# Reading edits to a minibinder for a Sulfurimonas DsrE family protein

The target, a DsrE family protein from Sulfurimonas: MKKFTFVLLSFCILLFADTEYADPKPSIDNPRQIVFSVTEDSPHALDHILSVANNVLKFYGPEKVEMKIVAYSKGLALLYKRNRTTAVRVDALMQYDVEFVACGNTMRTLNVKKEDLIDGSVIVTAGVVELLESVKAGWIYIKP

The starting binder, 66 residues long: SILERIAERMNMEEILQALAALDALDEEVRRILGDSPEYQALSKSIAAILARAFRKARREQEAQQQ

Modelled complex:
């Protein structure tokens, strides 16, 4: 009976394993640094990036991760004030210190003004350059 | 918010101590209440305020040392 109980308990433990930190472990002094790009404006694409960002925050906590989301091309729509449902979710993530970056070249091409973007959006000249310089600085790039 | 004003007046050592205390409280609350979405949201909000203040202080210190 005890051997059967021990084997069954060991099997249950293995079934519930979750992701472990790689070394060195993240901390406020050495956070994970992740940069995402968003280039599409479909409801699915916008929901996906916001859900991924929430999952990352849930796993690490806001003190162990720095997160930057760079929107360009069609993906600039992530940051439009007029997308009310999306804007509420973006605002919530900004409260967790997630940085949202708009591509200024895309804004010019699409005739989008700063006033059209969610307050707190950061504008850079070129979104892809922001990605490149972030990766050069040690951030990990993920395209959701 | 008042927490943001308090955090801005804290030095980096005080913020580290506050984050360590919050982490200990999270563990205790999880042990007693399990996974409480309401508590987790509150805890994450506090952690975000403290983290923002710590990162700002660190950037300012690094800029002064350059």
């Amino acid at each position: 009976m005890k051997k059967f109980t021990f084997v069954l308990l060991s099997f249950c433990i293995l079934l519930f394993a979750d992701t472990e930190y790689a070394d060195p472990k993240p901390s406020i002094d050495n956070p994970r640094q992740i940069v995402f790009s968003v280039t599409e404006d479909s409801p699915h694409a916008l929901d996906h990036i916001l859900s991924v960002a929430n999952n990352v925050l849930k796993f690490y906590g806001p003190e162990k991760v720095e997160m930057k989301i760079v929107a360009y091309s069609k993906g600039l729509a992530l940051l439009y004030k007029r997308n009310r449902t999306t804007a509420v979710r973006v605002d919530a993530l900004m409260q967790y210190d997630v940085e949202f970056v708009a591509c200024g070249n895309t804004m010019r091409t699409l005739n989008v003004k700063k006033e059209d973007l969610i307050d707190g959006s950061v504008i850079v000249t070129a979104g892809v350059v922001e990605l490149l310089e972030s990766v050069k600085a040690g951030w990990i790039y993920i395209k959701p | 918010s008042i927490l943001e004003r308090i955090a801005e007046r804290m030095n980096m050592e005080e913020i580290l101590q506050a984050l360590a205390a919050l982490d200990a409280l999270d563990e205790e609350v999880r042990r007693i209440l399990g996974d409480s979405p309401e508590y987790q949201a509150l805890s994450k909000s506090i952690a975000a305020i403290l983290a923002r203040a710590f990162r700002k202080a660190r950037r300012e210190q690094e800029a002064q040392q350059q």

The target site combines helical residues (including Leu57, Lys58, Pro62, Glu63, Gln95 and Tyr96), a strand (Val65, Glu66) and loops (Ile28, Asp29, Pro31, Asp97). It offers nonpolar surfaces alongside acidic side chains, and the binder meets it mainly with helix 3, helped by helix 2.

All structures and outcomes here are model predictions, not experimental results. Each trial edits the binder and is compared with the baseline, the best design so far.

## 1. Positions 52 and 55

What happens on changing arginine 52 to tyrosine and arginine 55 to methionine? Arg52 hydrogen-bonds to the target's Gln95 backbone and forms a salt bridge with Asp97. Arg55 bonds to the target backbone at Pro62 and Val65 and pairs with Glu66 and Asp97.

The combination is predicted to be severely damaging, and the binder cannot be placed reliably. Losing positive charge beside acidic residues is a plausible cause, though neither edit is isolated.

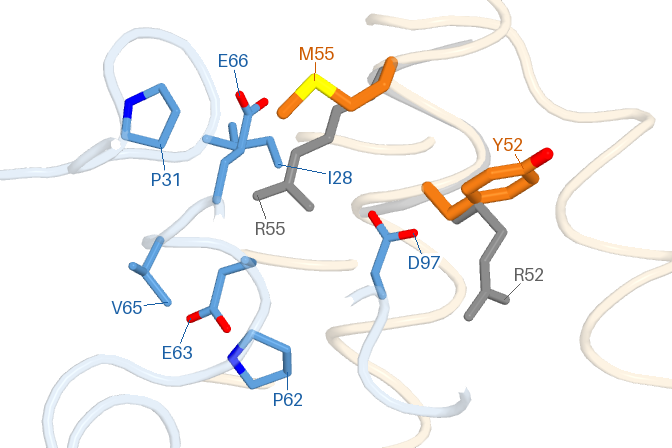
Arginine 52 to tyrosine and arginine 55 to methionine, overlaid on the baseline pose near target Glu66 and Asp97, with old side chains gray, new ones orange and target residues blue. The close-ups each come from a single predicted structure, whose polar contacts are dashed; the description keeps to bonds found in a majority of the models.

## 2. Positions 41 and 54

How does the binder respond to alanine 41 to lysine with phenylalanine 54 to alanine? Ala41 grazes target Tyr96, while Phe54 rests against target Ile28 and Asp29.

The modelled interface deteriorates sharply, leaving no dependable arrangement. Removing the ring probably uncovers the target loop, but the lysine may also contribute.

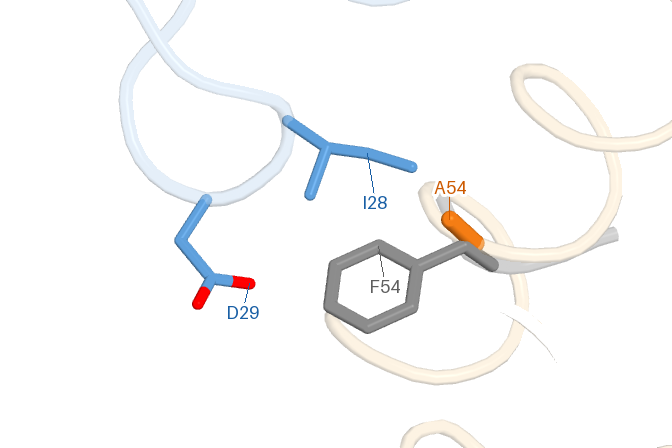
Phenylalanine 54 to alanine, beside target Ile28 and Asp29.

## 3. Positions 54 and 55

What about phenylalanine 54 to leucine with arginine 55 to aspartate? The ring covers target Ile28 and Asp29; the arginine pairs with target Glu66 and Asp97.

This is predicted to be very damaging, and the binder's placement becomes uncertain. Aspartate may repel the target's acids, while leucine may cover the loop less well.

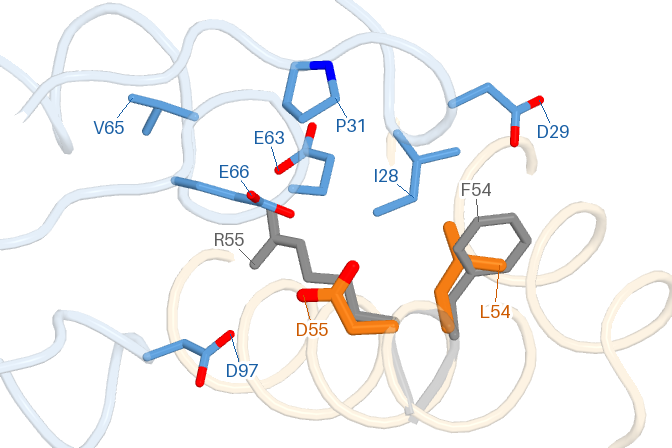
Phenylalanine 54 to leucine and arginine 55 to aspartate, overlaid on the baseline pose near target Ile28, Glu66 and Asp97.

## 4. Positions 44 and 47

What follows from lysine 44 to methionine and alanine 47 to arginine? Both original residues touch target Pro62, and Lys44 also meets target Tyr96.

The modelled interface improves, and both edits enter the baseline. Met44 lies against target Leu57, Lys58, Pro62 and Tyr96, while Arg47 adds a salt bridge to target Glu63. Broader nonpolar packing, charge pairing or both may outweigh losses elsewhere, including binder Arg55's bond to target Val65.

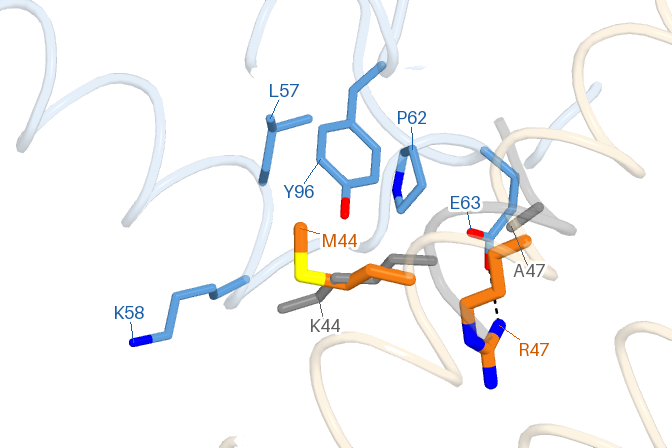
Lysine 44 to methionine and alanine 47 to arginine, with target Leu57, Lys58, Pro62, Glu63 and Tyr96.

## 5. Position 54

What does phenylalanine 54 to isoleucine do? The ring contacts target Ile28 and Asp29.

The edit is predicted to be damaging. Isoleucine keeps the Ile28 contact but loses Asp29, suggesting that a shorter, branched side chain covers this loop less fully.

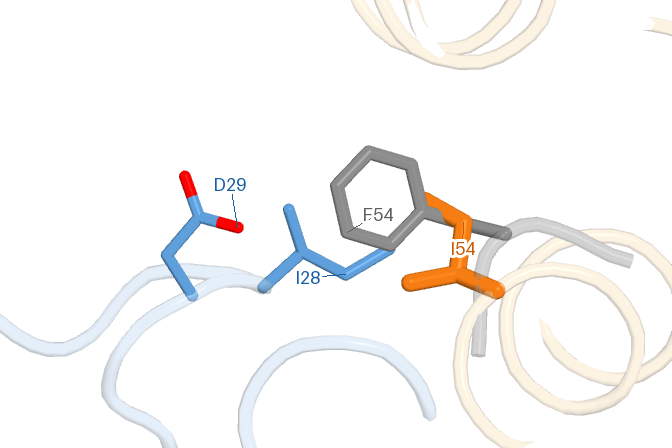
Phenylalanine 54 to isoleucine, beside target Ile28 and Asp29.

## 6. Positions 40 and 44

How do glutamine 40 to glutamate and methionine 44 to leucine fare? Gln40 touches target Lys58, and Met44 spans target Leu57, Lys58, Pro62 and Tyr96.

They are predicted to be tolerated, with no clear gain, so the baseline stays. Leu44 retains only Lys58 and Tyr96, and Glu40 hardly reaches Lys58. Leucine's nonpolar character may preserve enough packing.

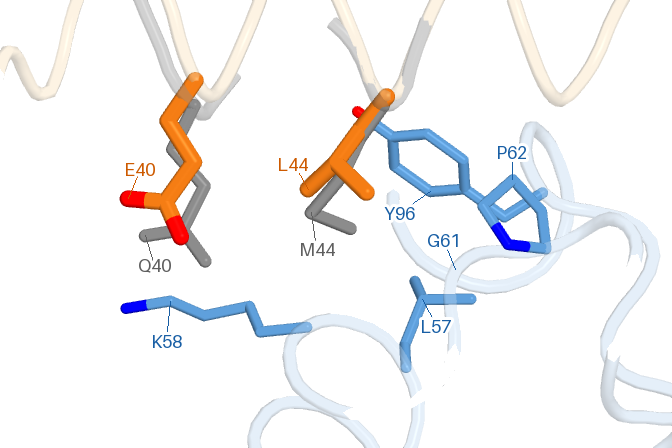
Glutamine 40 to glutamate and methionine 44 to leucine, near target Leu57, Lys58, Pro62 and Tyr96.

## 7. Position 52

What comes of arginine 52 to isoleucine? The arginine bonds to the target's Gln95 backbone and pairs with Asp97.

This edit is predicted to be advantageous and is carried forward. Ile52 simply rests against target Asp97. Binder Arg55 pairs with that acid and recovers its bond to target Val65 and its packing against Glu66. Removing a competing positive neighbour may let Arg55 settle better.

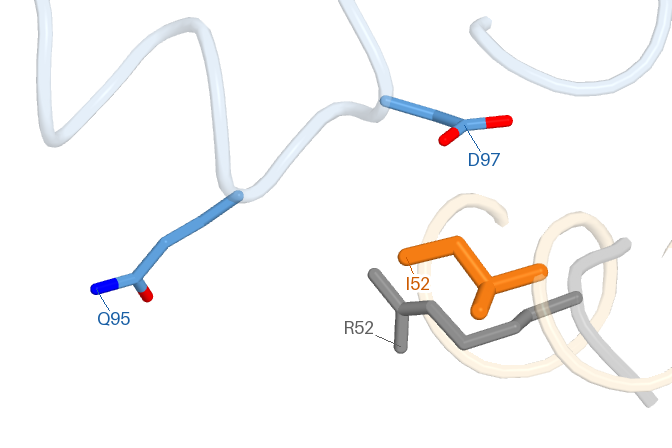
Arginine 52 to isoleucine, with target Gln95 and Asp97.

## 8. Position 51

What is the effect of alanine 51 to histidine? Its methyl group sits against target Glu63.

The modelled interface deteriorates greatly. His51 reaches target Ile28 and bonds to the Pro62 backbone, while binder Arg55 loses its bonds to target Pro62 and Val65. The larger side chain appears to displace the arginine.

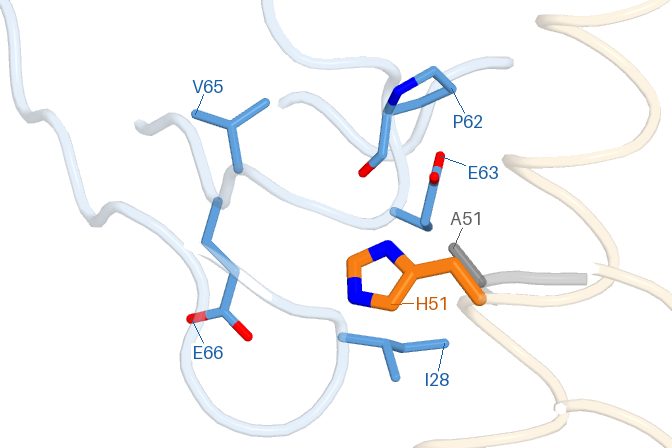
Alanine 51 to histidine, among target Ile28, Pro62, Glu63 and Val65.

## 9. Position 55

How does arginine 55 to histidine fare? Arg55 engages the target backbone at Pro62 and Val65, plus the acids Glu66 and Asp97.

It is predicted to be highly damaging. His55 touches only target Ile28. Shorter and mostly uncharged, histidine probably cannot reproduce arginine's polar network.

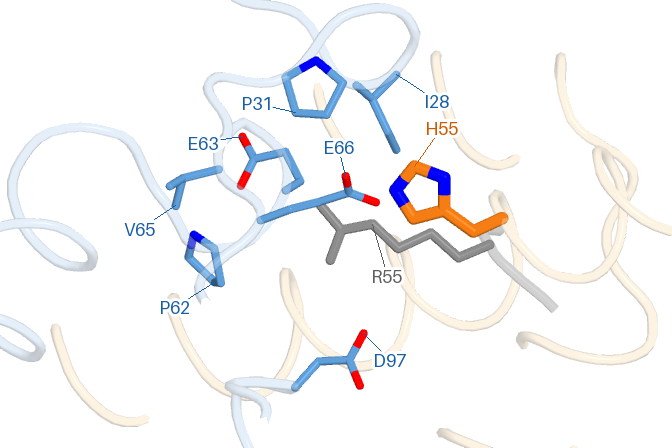
Arginine 55 to histidine, with target Ile28, Pro62, Val65, Glu66 and Asp97.

## 10. Position 48

What happens with alanine 48 to methionine? Ala48 lies against target Pro62 and Tyr96.

The modelled interface deteriorates steeply. Met48 adds contact with target Asp97, but binder Ile52 loses that contact and binder Arg55 loses its backbone bonds. Extra bulk likely disturbs how the helix sits.

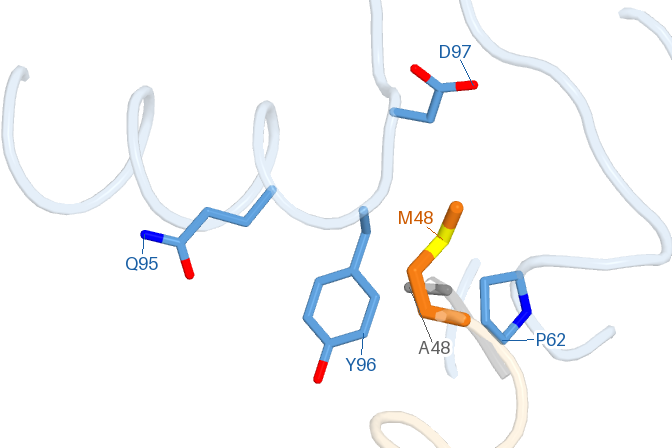
Alanine 48 to methionine, near target Pro62, Tyr96 and Asp97.

## 11. Positions 17 and 61

What about glutamine 17 to glutamate and glutamine 61 to glutamate? Neither glutamine touches the target consistently.

The prediction is essentially unchanged, and the baseline stands. The glutamates also make no lasting contact, which probably explains why their charge matters little.

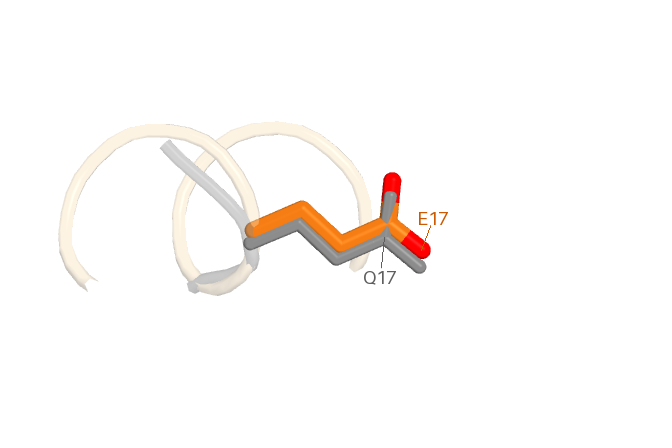
Glutamine 17 to glutamate, with no target residue near enough to show.

## 12. Positions 44 and 51

What results from methionine 44 to isoleucine with alanine 51 to leucine? Met44 contacts target Leu57, Lys58, Pro62 and Tyr96; Ala51 meets target Glu63.

Together they are predicted to be strongly damaging. Ile44 keeps the same partners and Leu51 adds target Ile28, but binder Ala48 and Arg55 lose their interactions with target Pro62. Crowding at 51 would fit trial 8, although isoleucine's share is unknown.

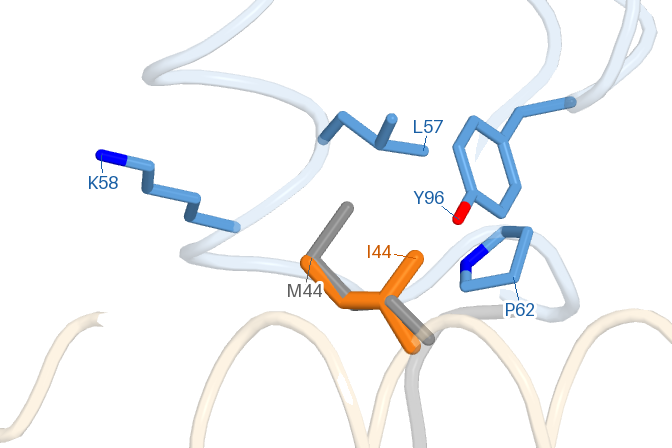
Methionine 44 to isoleucine, among target Leu57, Lys58, Pro62 and Tyr96.

## 13. Positions 47 and 48

How do arginine 47 to glutamine and alanine 48 to methionine behave together? Arg47 pairs with target Glu63, and Ala48 touches target Pro62 and Tyr96.

The modelled interface deteriorates severely, with no trustworthy placement. Met48 is already very damaging alone in trial 10, and losing the salt bridge may add to the cost.

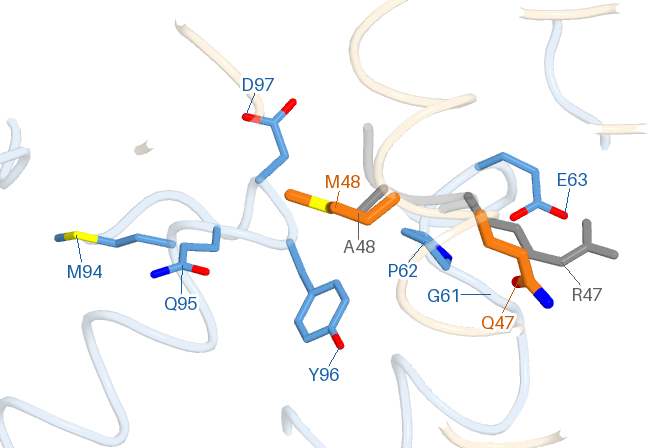
Arginine 47 to glutamine and alanine 48 to methionine, near target Pro62, Glu63 and Tyr96.

## 14. Position 54

What follows from phenylalanine 54 to methionine? In this baseline, the ring leans on target Ile28.

The modelled interface deteriorates. Met54 still touches Ile28, so the contacts alone do not explain the result. A rigid, flat ring may fit better than either methionine or isoleucine.

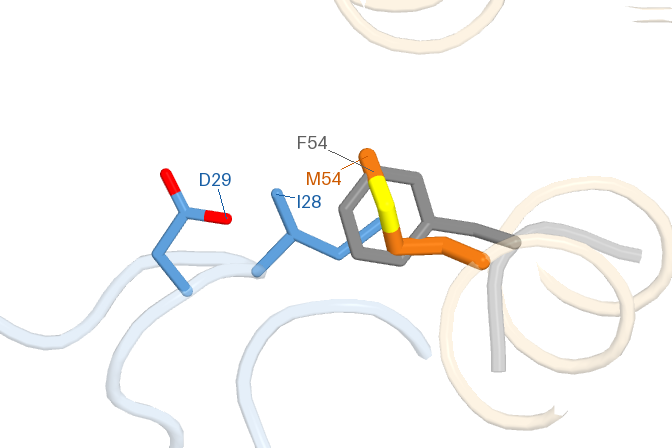
Phenylalanine 54 to methionine, beside target Ile28 and Asp29.

## 15. Position 58

What does arginine 58 to leucine do? Arg58 brushes target Ile28 and Asp29.

The edit is predicted to be tolerated but brings no clear benefit and is not kept. Leu58 has no persistent target contact, and the arginine apparently contributes little here.

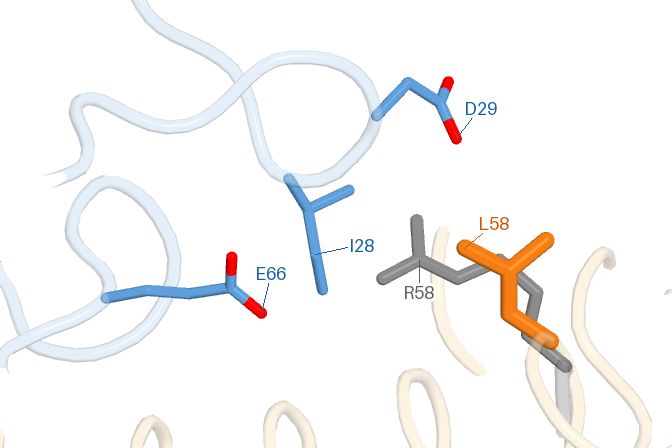
Arginine 58 to leucine, with target Ile28, Asp29 and Glu66.

## 16. Position 16

What comes of leucine 16 to arginine? Leu16, on helix 2, only skims target Ile28.

The modelled interface improves, and Arg16 joins the baseline. It forms a salt bridge with target Asp29, while binder Leu19 gains contact with target Ile28 and binder Arg55 bonds to the target's Glu63 backbone. A long, positive side chain plausibly secures this edge of the site.

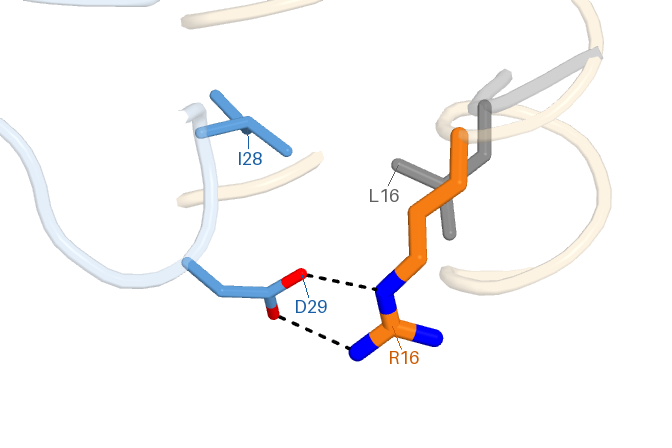
Leucine 16 to arginine, beside target Ile28 and Asp29.

## 17. Positions 54 and 55

How does phenylalanine 54 to methionine fare with arginine 55 to aspartate? Phe54 covers target Ile28; Arg55 bonds to the target backbone and pairs with Glu66 and Asp97.

The pair is predicted to be severely damaging. Met54 keeps Ile28, but Asp55 puts negative charge near both acids. Binder Arg58 picks up target Ile28 and Asp29 without rescuing the design. Repulsion and lost bonds probably compound methionine's own cost.

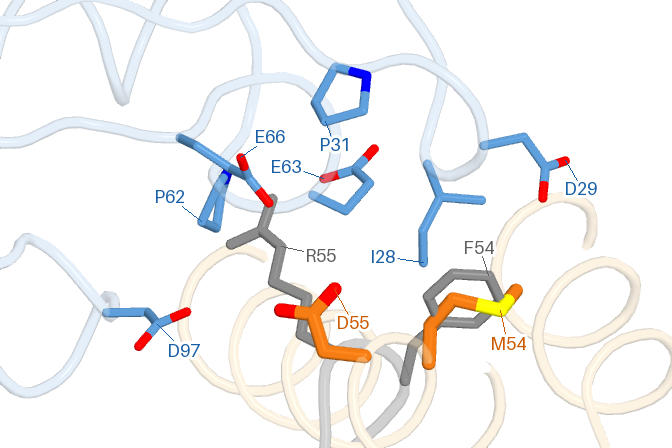
Phenylalanine 54 to methionine and arginine 55 to aspartate, near target Ile28, Glu66 and Asp97.

## 18. Position 58

What does arginine 58 to leucine do in this baseline, where Arg58 forms a salt bridge with target Glu66?

It is again predicted to be tolerated, and the baseline is retained. Leu58 makes no stable contact. The bridge seems dispensable, perhaps because binder Arg55 also pairs with Glu66.

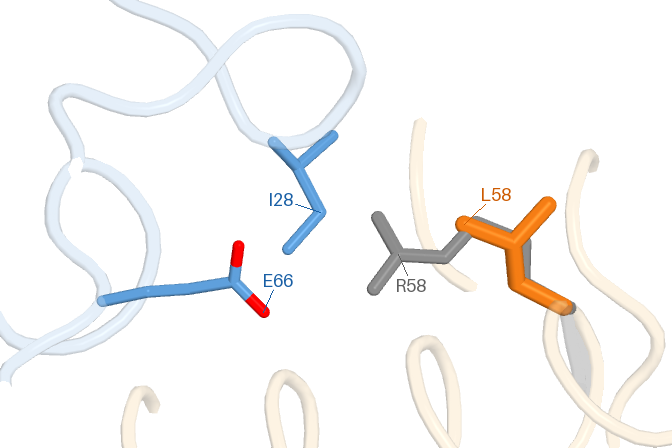
Arginine 58 to leucine, with target Ile28 and Glu66.

## The resulting design

The best design overall: SILERIAERMNMEEIRQALAALDALDEEVRRILGDSPEYQALSMSIRAILAIAFRKARREQEAQQQ

It carries leucine 16 to arginine, lysine 44 to methionine, alanine 47 to arginine and arginine 52 to isoleucine. Its interface is modelled with confidence and is predicted to be far better than that of the start.

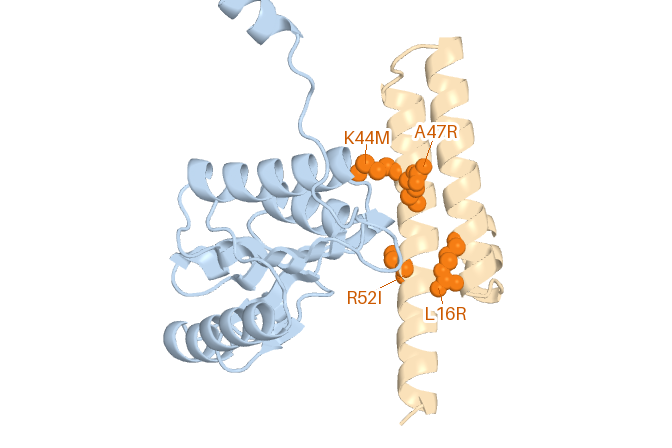
The whole final complex, with the target pale blue, the binder pale orange and side chains that differ from the start as orange spheres.

## What this target wants from a binder

The predictions favor arginine at binder position 55, where it reaches the target backbone at Pro62, Glu63 and Val65 and pairs with Glu66 and Asp97. Its neighbours seem to serve best by leaving it room: alanine at 48 and 51, and isoleucine in preference to arginine at 52.

Around this centre, they favor phenylalanine at 54 against target Ile28 and arginine at 16 beside target Asp29. A nonpolar side chain at 44, over the target's Leu57 and Tyr96 patch, and arginine at 47, facing target Glu63, are favored as a pair. Binder positions 17, 40, 58 and 61 tolerate the edits tried.

The predictions disfavor bulk at 48 or 51, loss of the ring at 54, and shorter or acidic residues at 55. Above all, they argue against adding local contacts at the expense of Arg55's bonds to the target backbone.